The target was an N-acetyltransferase domain-containing protein from Bacillales.

Target sequence: MNPILVDIPERIEGERIYLRTCKPGDGPMIYEAVMASLEELKPWMPWANMTQAEELTEANVRESFANFILRKDLRLNIMRKADDAFLGSTGLHRIDWDTRKFEIGYWVDSRYAKNGYVTEAVNLLTCFAFDELNANRIEIRVDTKNTASRRIPENNGFTLEGILRHDSYDSPGTALRSTCVYSKIR

Starting nanobody, numbered sequentially along its chain: EVQLVESGGGLVQPGRSLTLSCAASGFTFSDYIMTWYRQAPGKQRELVAFINNGAAAYADSVKGRFTISRDNAKNSIYLQMNSLRPEDTALYYCAAQLDTFFSINTDPDYWGQGTQVTVSS

Predicted starting complex, target first:
């Protein structure tokens, strides 16, 4: 399969949310959400421990836009339908287009947490990957201690295949962590 | 074939400086977060510094003394280590992780073999 020739819509509609590609100019909106959520993100997200600046966020948006076109990573904004509020990010990464294996990542603005938006986003993205990208395998990998993130694959019917004990360092890089491997197959 | 090759380690006196290099091949270098880790004898491996294309972060133990930089044209990262202390003695590893702004997985995709830094009188 030549991934650059795969048609992928800019927008995927859910019930309360829609997923859309990053676009130039999204930086300020995302930066504001990251800064509001920083303490909640730092334990789990390596990028959250890096220097934060609005212009760096805009640069990352533009890189993500380019990577989406190249089919290297498929980063999507999670948007609320009612008011176009930015709720967080999701996407498909670590893509093997030959085996059609995808890993899902996500984070939510802490101000909108516990409303089921990420569960809906992951359901949408899972269905899209299986139905439109002909996925064979979809993975979610989560620190065993990140109970909020673990609920997402669990609520979406993913299978816990196992726990990789002390297989990595935590986000700050100072202690060993263990990783849950969740999957769905078709 | 992916390769990460560290160099520049050696024996140095306390208070002196070293520069480590990591040369990468076999992947699109600019798409990756590059990281330096270190492991001292009898201790757990620890993060030293991250760099993506726009920003760097440091462990508290090295902040202000160490500087990470990258040169995408040479597919390389560097670690400038100033004011070295005996506790900086370790095997220093280069690692690469695909730079996705939404990843919840912190595992590096690739690891180097390491270069030894020894700080002693």
């Amino acid at each position: 399969m030549n991934p650059i020739l795969v048609d992928i819509p800019e927008r995927i509609e859910g019930e309360r949310i829609y997923l859309r590609t990053c676009k130039p100019g999204d930086g300020p909106m995302i930066y504001e959400a990251v800064m509001a959520s920083l303490e909640e993100l730092k334990p789990w997200m390596p990028w959250a421990n890096m220097t934060q600046a609005e212009e760096l966020t805009e640069a990352n948006v533009r890189e993500s836009f380019a990577n989406f076109i190249l089919r290297k990573d498929l980063r999507l904004n999670i948007m609320r339908k009612a008011d176009d509020a930015f709720l967080g990010s999701t996407g498909l990464h670590r893509i093997d287009w030959d085996t059609r294996k995808f890993e899902i990542g996500y984070w939510v603005d802490s101000r909108y947490a516990k409303n089921g938006y990420v569960t809906e986003a992951v359901n949408l993205l899972t269905c899209f990957a299986f139905d439109e990208l002909n996925a064979n395998r979809i993975e979610i990998r989560v620190d065993t201690k990140n109970t909020a993130s673990r609920r997402i694959p669990e609520n979406n019917g993913f299978t816990l295949e196992g726990i990789l004990r002390h297989d990595s360092y935590d986000s700050p890089g100072t202690a060993l962590r263990s990783t849950c491997v969740y999957s769905k197959i078709r | 074939e992916v390769q990460l090759v560290e160099s520049g380690g050696g024996l140095v006196q306390p208070g002196r400086s070293l520069t480590l290099s990591c040369a990468a091949s076999g992947f699109t270098f600019s798409d990756y977060i590059m990281t330096w880790y270190r492991q001292a004898p009898g201790k757990q491996r620890e993060l030293v510094a991250f760099i993506n294309n726009g920003a760097a972060a440091y462990a508290d133990s090295v902040k202000g003394r160490f500087t990470i930089s990258r040169d995408n044209a040479k597919n390389s990262i560097y670690l400038q280590m100033n004011s070295l202390r005996p506790e900086d003695t370790a095997l220093y590893y280069c690692a690469a992780q695909l730079d996705t702004f939404f990843s919840i997985n912190t595992d590096p995709d690739y690891w180097g073999q390491g270069t030894q830094v020894t700080v002693s009188s």

All structures and outcomes described here were computed, and none was measured experimentally.

## Mutant 1: N105Q

In the binder's CDR3 loop, N105 hydrogen-bonded to target E103 and lay against target R141. In terms of predicted binding, N105Q was neither a gain nor a loss, so the starting design remained the current lead. The binder shifted and Q105 met target W44 and M45, apparently trading one set of contacts for a comparable one.

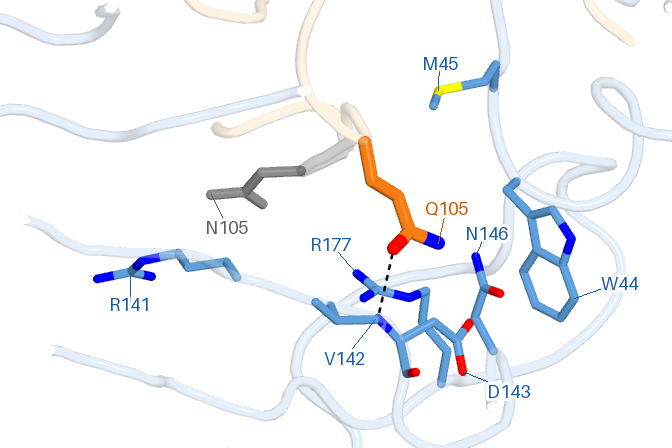
N105Q is shown near target W44, M45 and R141, with the old side chain gray, the new one orange and target residues blue. Dashes in these pictures mark polar contacts in a single prediction; the text goes by what most predictions agree on, which may be fewer bonds.

## Mutant 2: F101P and F102W

Binder F101 touched target W47, N60 and R75, while binder F102 lay along target S89 to H93 and paired its backbone with target Y106. Relative to the current lead, F101P with F102W weakened the predicted association. The complex could not be modelled reliably. Proline may have distorted the loop, or tryptophan crowded the site.

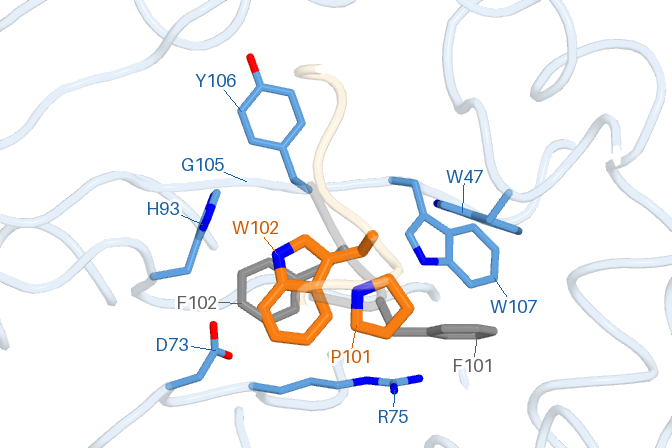
F101P and F102W are shown with target W47, R75, H93 and Y106.

## Mutant 3: T28Q and D109R

Binder T28, in CDR1, grazed target K72, and binder D109, in CDR3, formed a salt bridge with target R94. The takeaway for T28Q with D109R was that predicted binding deteriorated. No dependable pose emerged, so repulsion between the new arginine and target R94 remained a conjecture.

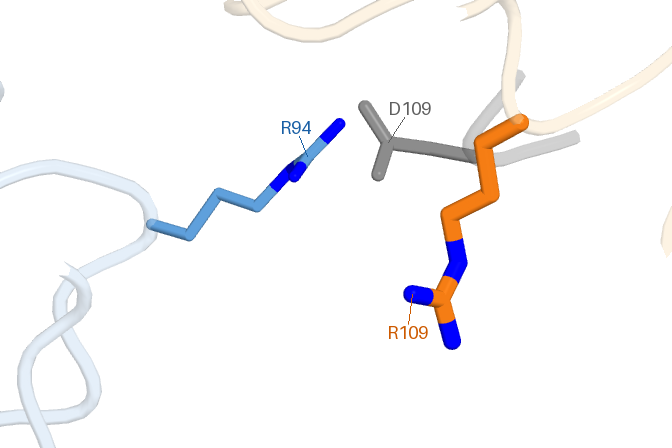
D109R is shown beside target R94.

## Mutant 4: Q97A and T100K

Within CDR3, Q97 brushed target R94, and T100 rested on target D73 and H93. For this binder, Q97A with T100K was predicted to hinder binding. Its placement on the target became uncertain, leaving no contacts to explain the loss.

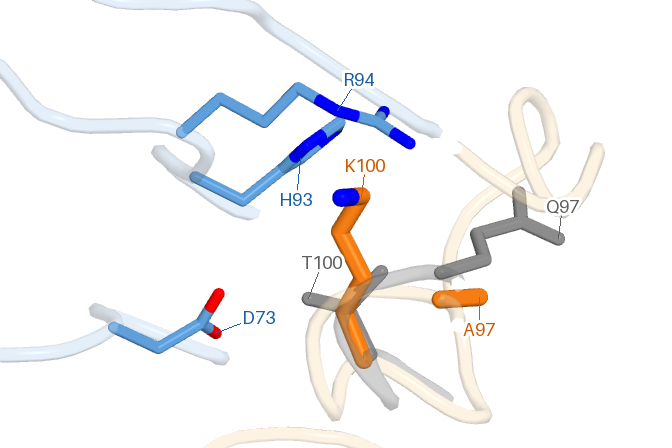
Q97A and T100K are shown with target D73, H93 and R94.

## Mutant 5: F102Y

The ring of binder F102 sat among target R75, S89 to H93 and G105. In terms of predicted binding, F102Y was a large improvement, and this mutant became the current lead. Tyrosine kept most ring contacts and the backbone bond to target Y106, adding a hydrogen bond to target D73. Its hydroxyl probably suited the polar edge of a site already fitted to the ring.

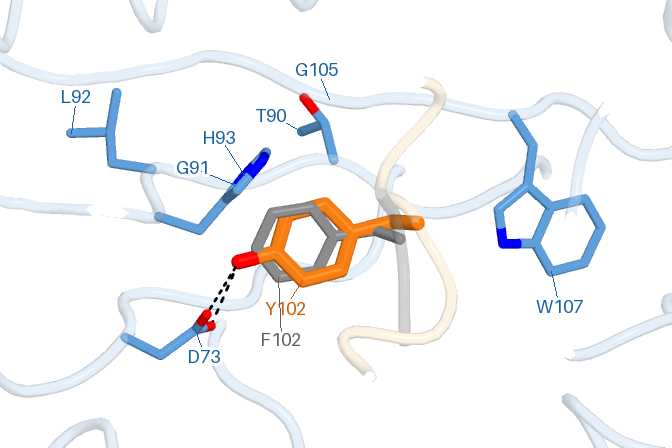
F102Y is shown among target D73, T90, H93 and G105.

## Mutant 6: G54A and D107R

Binder G54, in CDR2, had no stable partner. In CDR3, D107 bonded to target S168 and R177 but lay near the target's acidic D167. Relative to the current lead, G54A with D107R did not alter the predicted association, and the pair was set aside. A54 remained unengaged, while R107 formed a salt bridge with target E103, perhaps offset by the nearby positive charges of target R94 and R141.

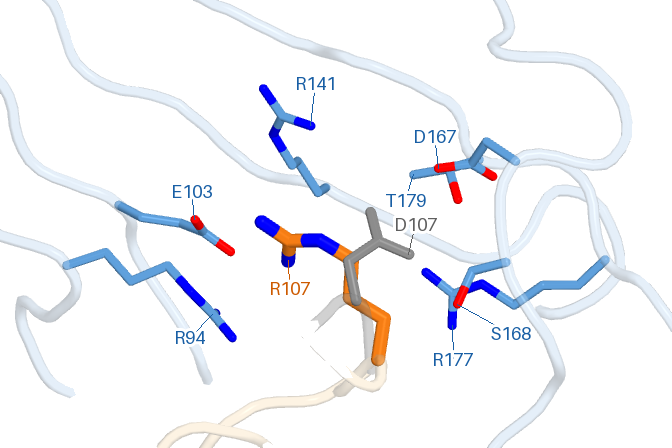
D107R is shown with target E103, D167, S168 and R177.

## Mutant 7: N52S and D107R

Binder N52, in CDR2, leaned on target M50, and binder D107 still engaged target S168 and R177. The takeaway for N52S with D107R was that predicted binding improved, and both swaps were carried forward. The binder repositioned, with S52 hydrogen-bonding to target E63 and R107 pairing with target E103. The new pose may have served both acidic partners, although neither swap was tested alone.

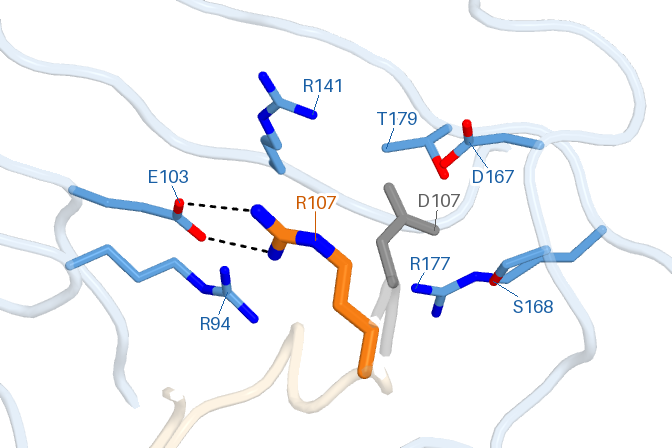
D107R is shown with target R94, E103 and R141.

## Mutant 8: A56P and I104D

In CDR2, A56 skimmed target L56, while I104 in CDR3 nestled against target Y106 and W107. For this binder, A56P with I104D greatly hindered predicted binding. The pose moved, and D104 touched target M45 and formed a salt bridge with target R177. That bridge may not have repaid the cost of placing a charge in nonpolar surroundings, though proline could also have strained CDR2.

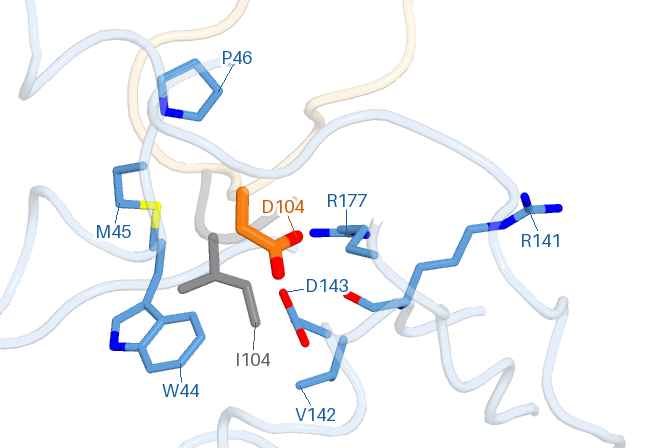
I104D is shown near target M45, V142 and R177.

## Mutant 9: D99N and T106N

In CDR3, D99 formed a salt bridge with target R94 near target E103, and T106 touched target P46. In terms of predicted binding, D99N with T106N was neither a gain nor a loss, and the current lead stood. N106 retained its contact, whereas N99 made only glancing ones. Relief from repulsion by target E103 may have balanced the lost bridge.

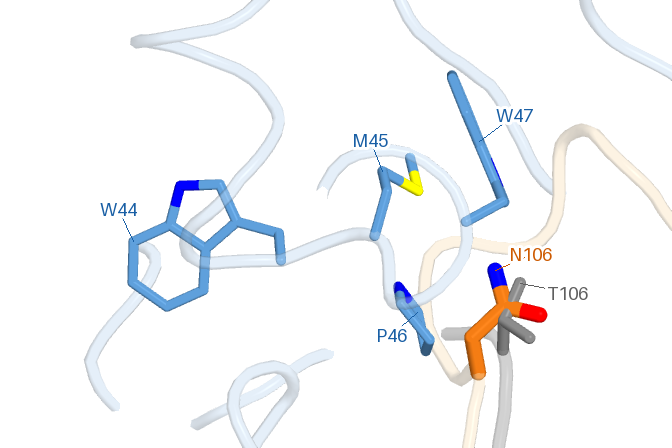
T106N is shown beside target W44, M45, P46 and W47.

## Mutant 10: G54A and P108V

The backbone of binder G54 now hydrogen-bonded to target E63, while P108 in CDR3 had no lasting contact. Relative to the current lead, G54A with P108V strengthened the predicted association, and both swaps were kept. A54 fitted against target A59 and E63, V108 stayed uninvolved, and CDR3 gained backbone bonds to target W107 and R177. The added methyl group, a loop freed from proline, or both could have been responsible.

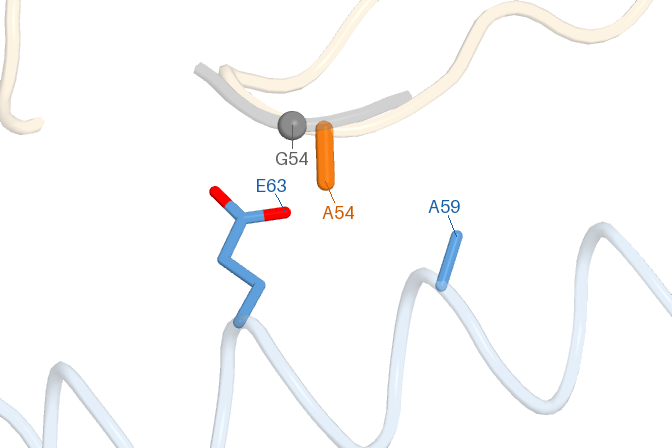
G54A is shown with target A59 and E63.

## Mutant 11: D99N and T106N

In the current lead, D99 still paired with target R94, and T106 met target P46 and R177. The takeaway for D99N with T106N in this background was that predicted binding held steady, and neither was adopted. N106 kept both partners, and N99 hydrogen-bonded to target E63, possibly compensating for the lost salt bridge and for binder Y102 releasing target D73.

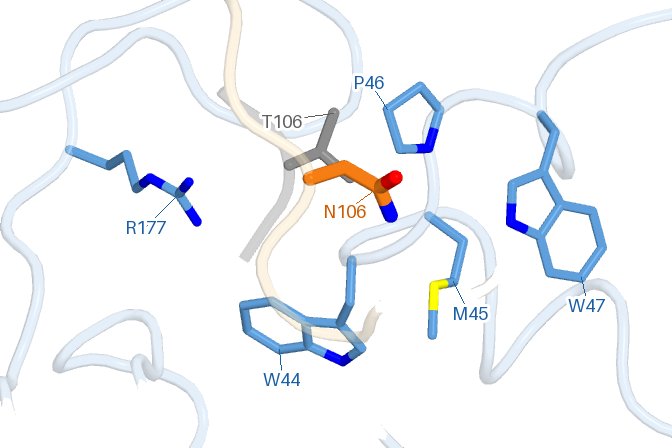
T106N is shown near target P46 and R177.

## Mutant 12: F50T and Y58H

In CDR2, F50 covered target W47 and M50, and Y58 made backbone hydrogen bonds with target T51. For this binder, F50T with Y58H hindered predicted binding. T50 reached only target M50, and H58 disengaged. Reduced aromatic packing and lost backbone bonding were both plausible causes.

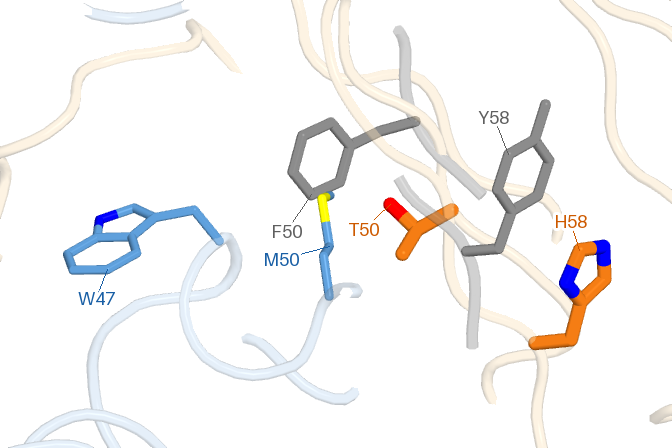
F50T and Y58H are shown with target W47 and M50.

## Mutant 13: S52R and Y102E

Binder S52 and Y102 hydrogen-bonded to target E63 and D73, respectively. In terms of predicted binding, S52R with Y102E was a step backward from the current lead. R52 lay on target W47 and M50 instead of pairing with target E63. E102 stayed in place but brought a negative charge beside target D73, which probably compounded the loss of both hydrogen bonds.

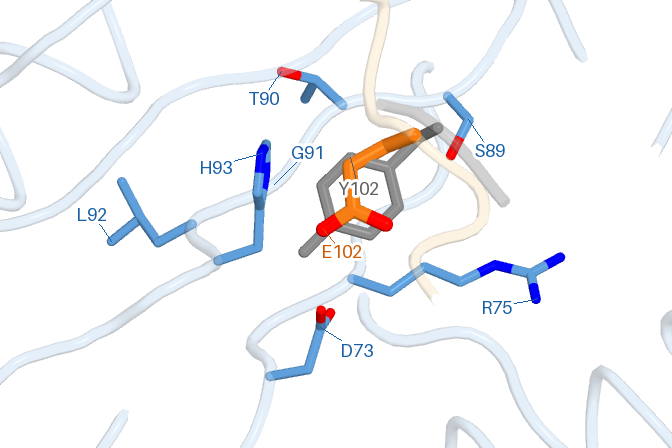
Y102E is shown among target D73, R75 and S89 to H93.

## Mutant 14: S52I and Y102W

These swaps removed the same binder hydroxyls, which served target E63 and D73. Relative to the current lead, S52I with Y102W weakened the predicted association. I52 touched target E63 without bonding, and W102 exchanged the tyrosine's contacts for target W47. The indole may have been too bulky for the original site, though its effect was not isolated.

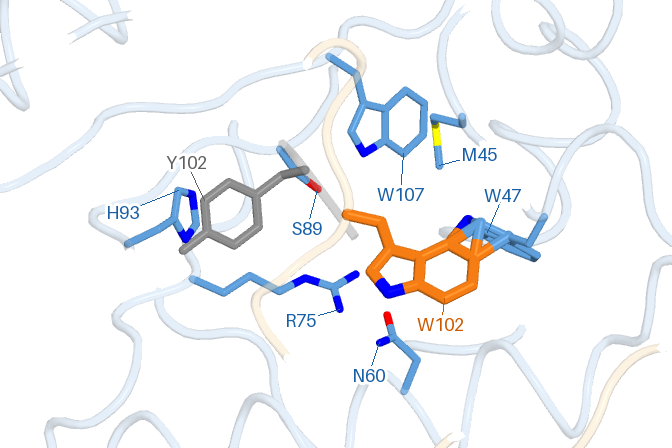
Y102W is shown with target W47, R75 and H93.

## Mutant 15: A54K

The methyl group of binder A54 abutted target A59 and E63. The takeaway for A54K was that predicted binding deteriorated sharply. K54 lost target A59 and touched target E63 without forming a salt bridge, suggesting that small size mattered more here than complementary charge.

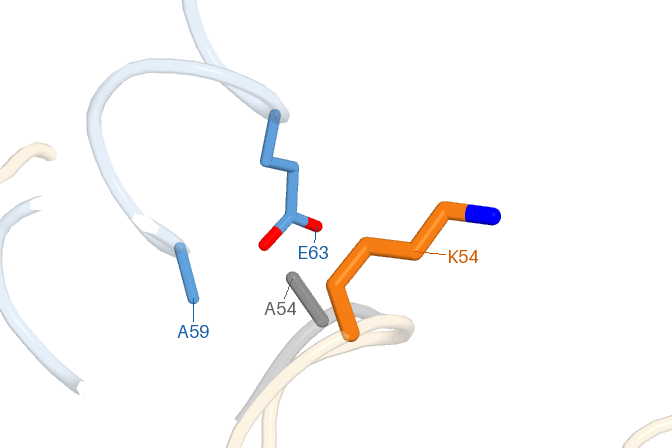
A54K is shown beside target A59 and E63.

## Mutant 16: F101L and Y102F

Binder F101 contacted target W47 and N60, while binder Y102 occupied its site beside target D73. For this binder, F101L with Y102F was predicted to be binding-neutral, leaving the current lead unchanged. Both new residues touched target W47, and F102 also reached target N60. The contacts did not explain why vacating the tyrosine's site cost so little.

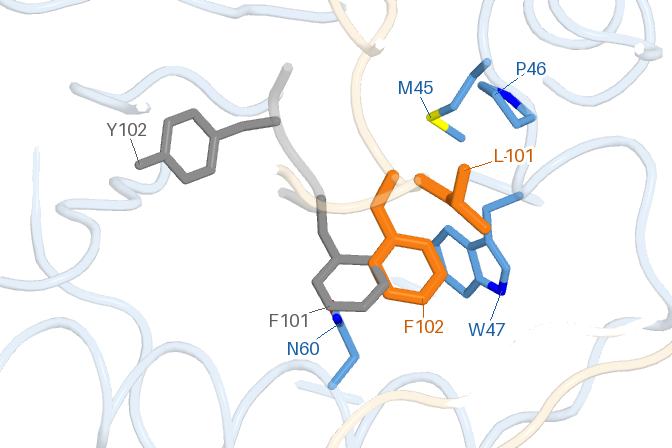
F101L and Y102F are shown near target W47 and N60, with the old binder laid onto the new pose.

## Mutant 17: F50S and F101Y

Binder F50 and F101 shared target W47, and also touched target M50 and N60, respectively. In terms of predicted binding, F50S with F101Y was a large step backward. S50 kept only target M50, while Y101 stayed on target N60 and hydrogen-bonded to target E63. Neither now covered target W47, a likely source of the loss.

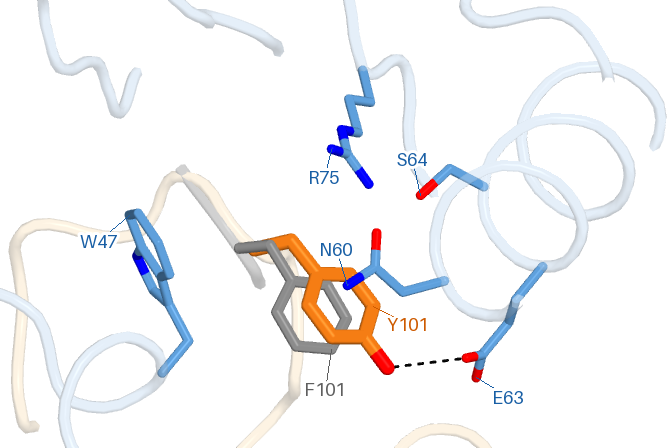
F101Y is shown with target W47, N60 and E63.

## Mutant 18: T106Q and D109S

Binder T106 engaged target P46 and R177, and binder D109 paired with target R94. Relative to the current lead, T106Q with D109S did not alter the predicted association, and neither was retained. Q106 preserved both contacts, while S109 had no steady partner. The salt bridge seemed dispensable here, perhaps because binder F101 gained packing elsewhere.

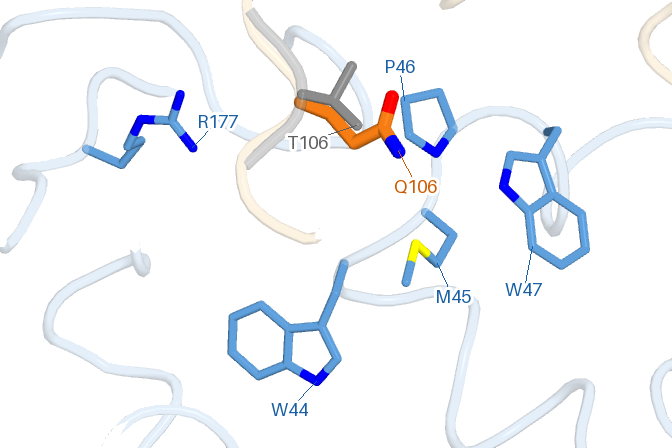
T106Q is shown near target P46 and R177.

## The final design and the target's preferences

The best design overall was mutant 10, which carried N52S, G54A, F102Y, D107R and P108V and was predicted to bind far better than the start.

Final sequence: EVQLVESGGGLVQPGRSLTLSCAASGFTFSDYIMTWYRQAPGKQRELVAFISNAAAAYADSVKGRFTISRDNAKNSIYLQMNSLRPEDTALYYCAAQLDTFYSINTRVDYWGQGTQVTVSS

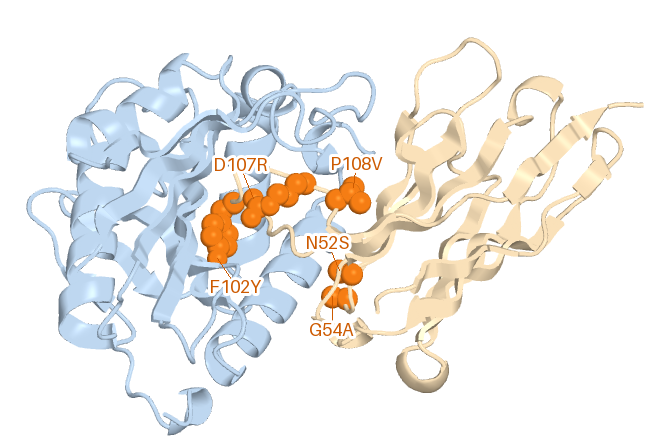
The final complex is shown with the target pale blue, the binder pale orange and side chains differing from the start as orange spheres.

The predictions favored an interface shared between CDR3 and CDR2. Tyrosine at binder position 102, lying along target S89 to H93 and reaching target D73, gave the clearest gain, although phenylalanine was tolerated alongside binder L101. Hydrophobic residues at binder positions 50 and 101 suited target W47. Small residues were preferred at binder positions 52 and 54, serine to bond with target E63 and alanine to fit beside target A59. Binder R107, facing target E103, and V108 each belonged to a favorable pair, while binder positions 99, 105 and 106 accepted amide side chains.

The models argued most directly against lysine at binder position 54. On the less certain evidence of paired swaps, they also disfavored small polar residues at binder position 50, lysine at 100, proline at 56 or 101, tryptophan or glutamate at 102, aspartate at 104 and arginine at 109. Overall, they favored preserving hydrophobic packing and adding polar contacts where the side chain already fitted.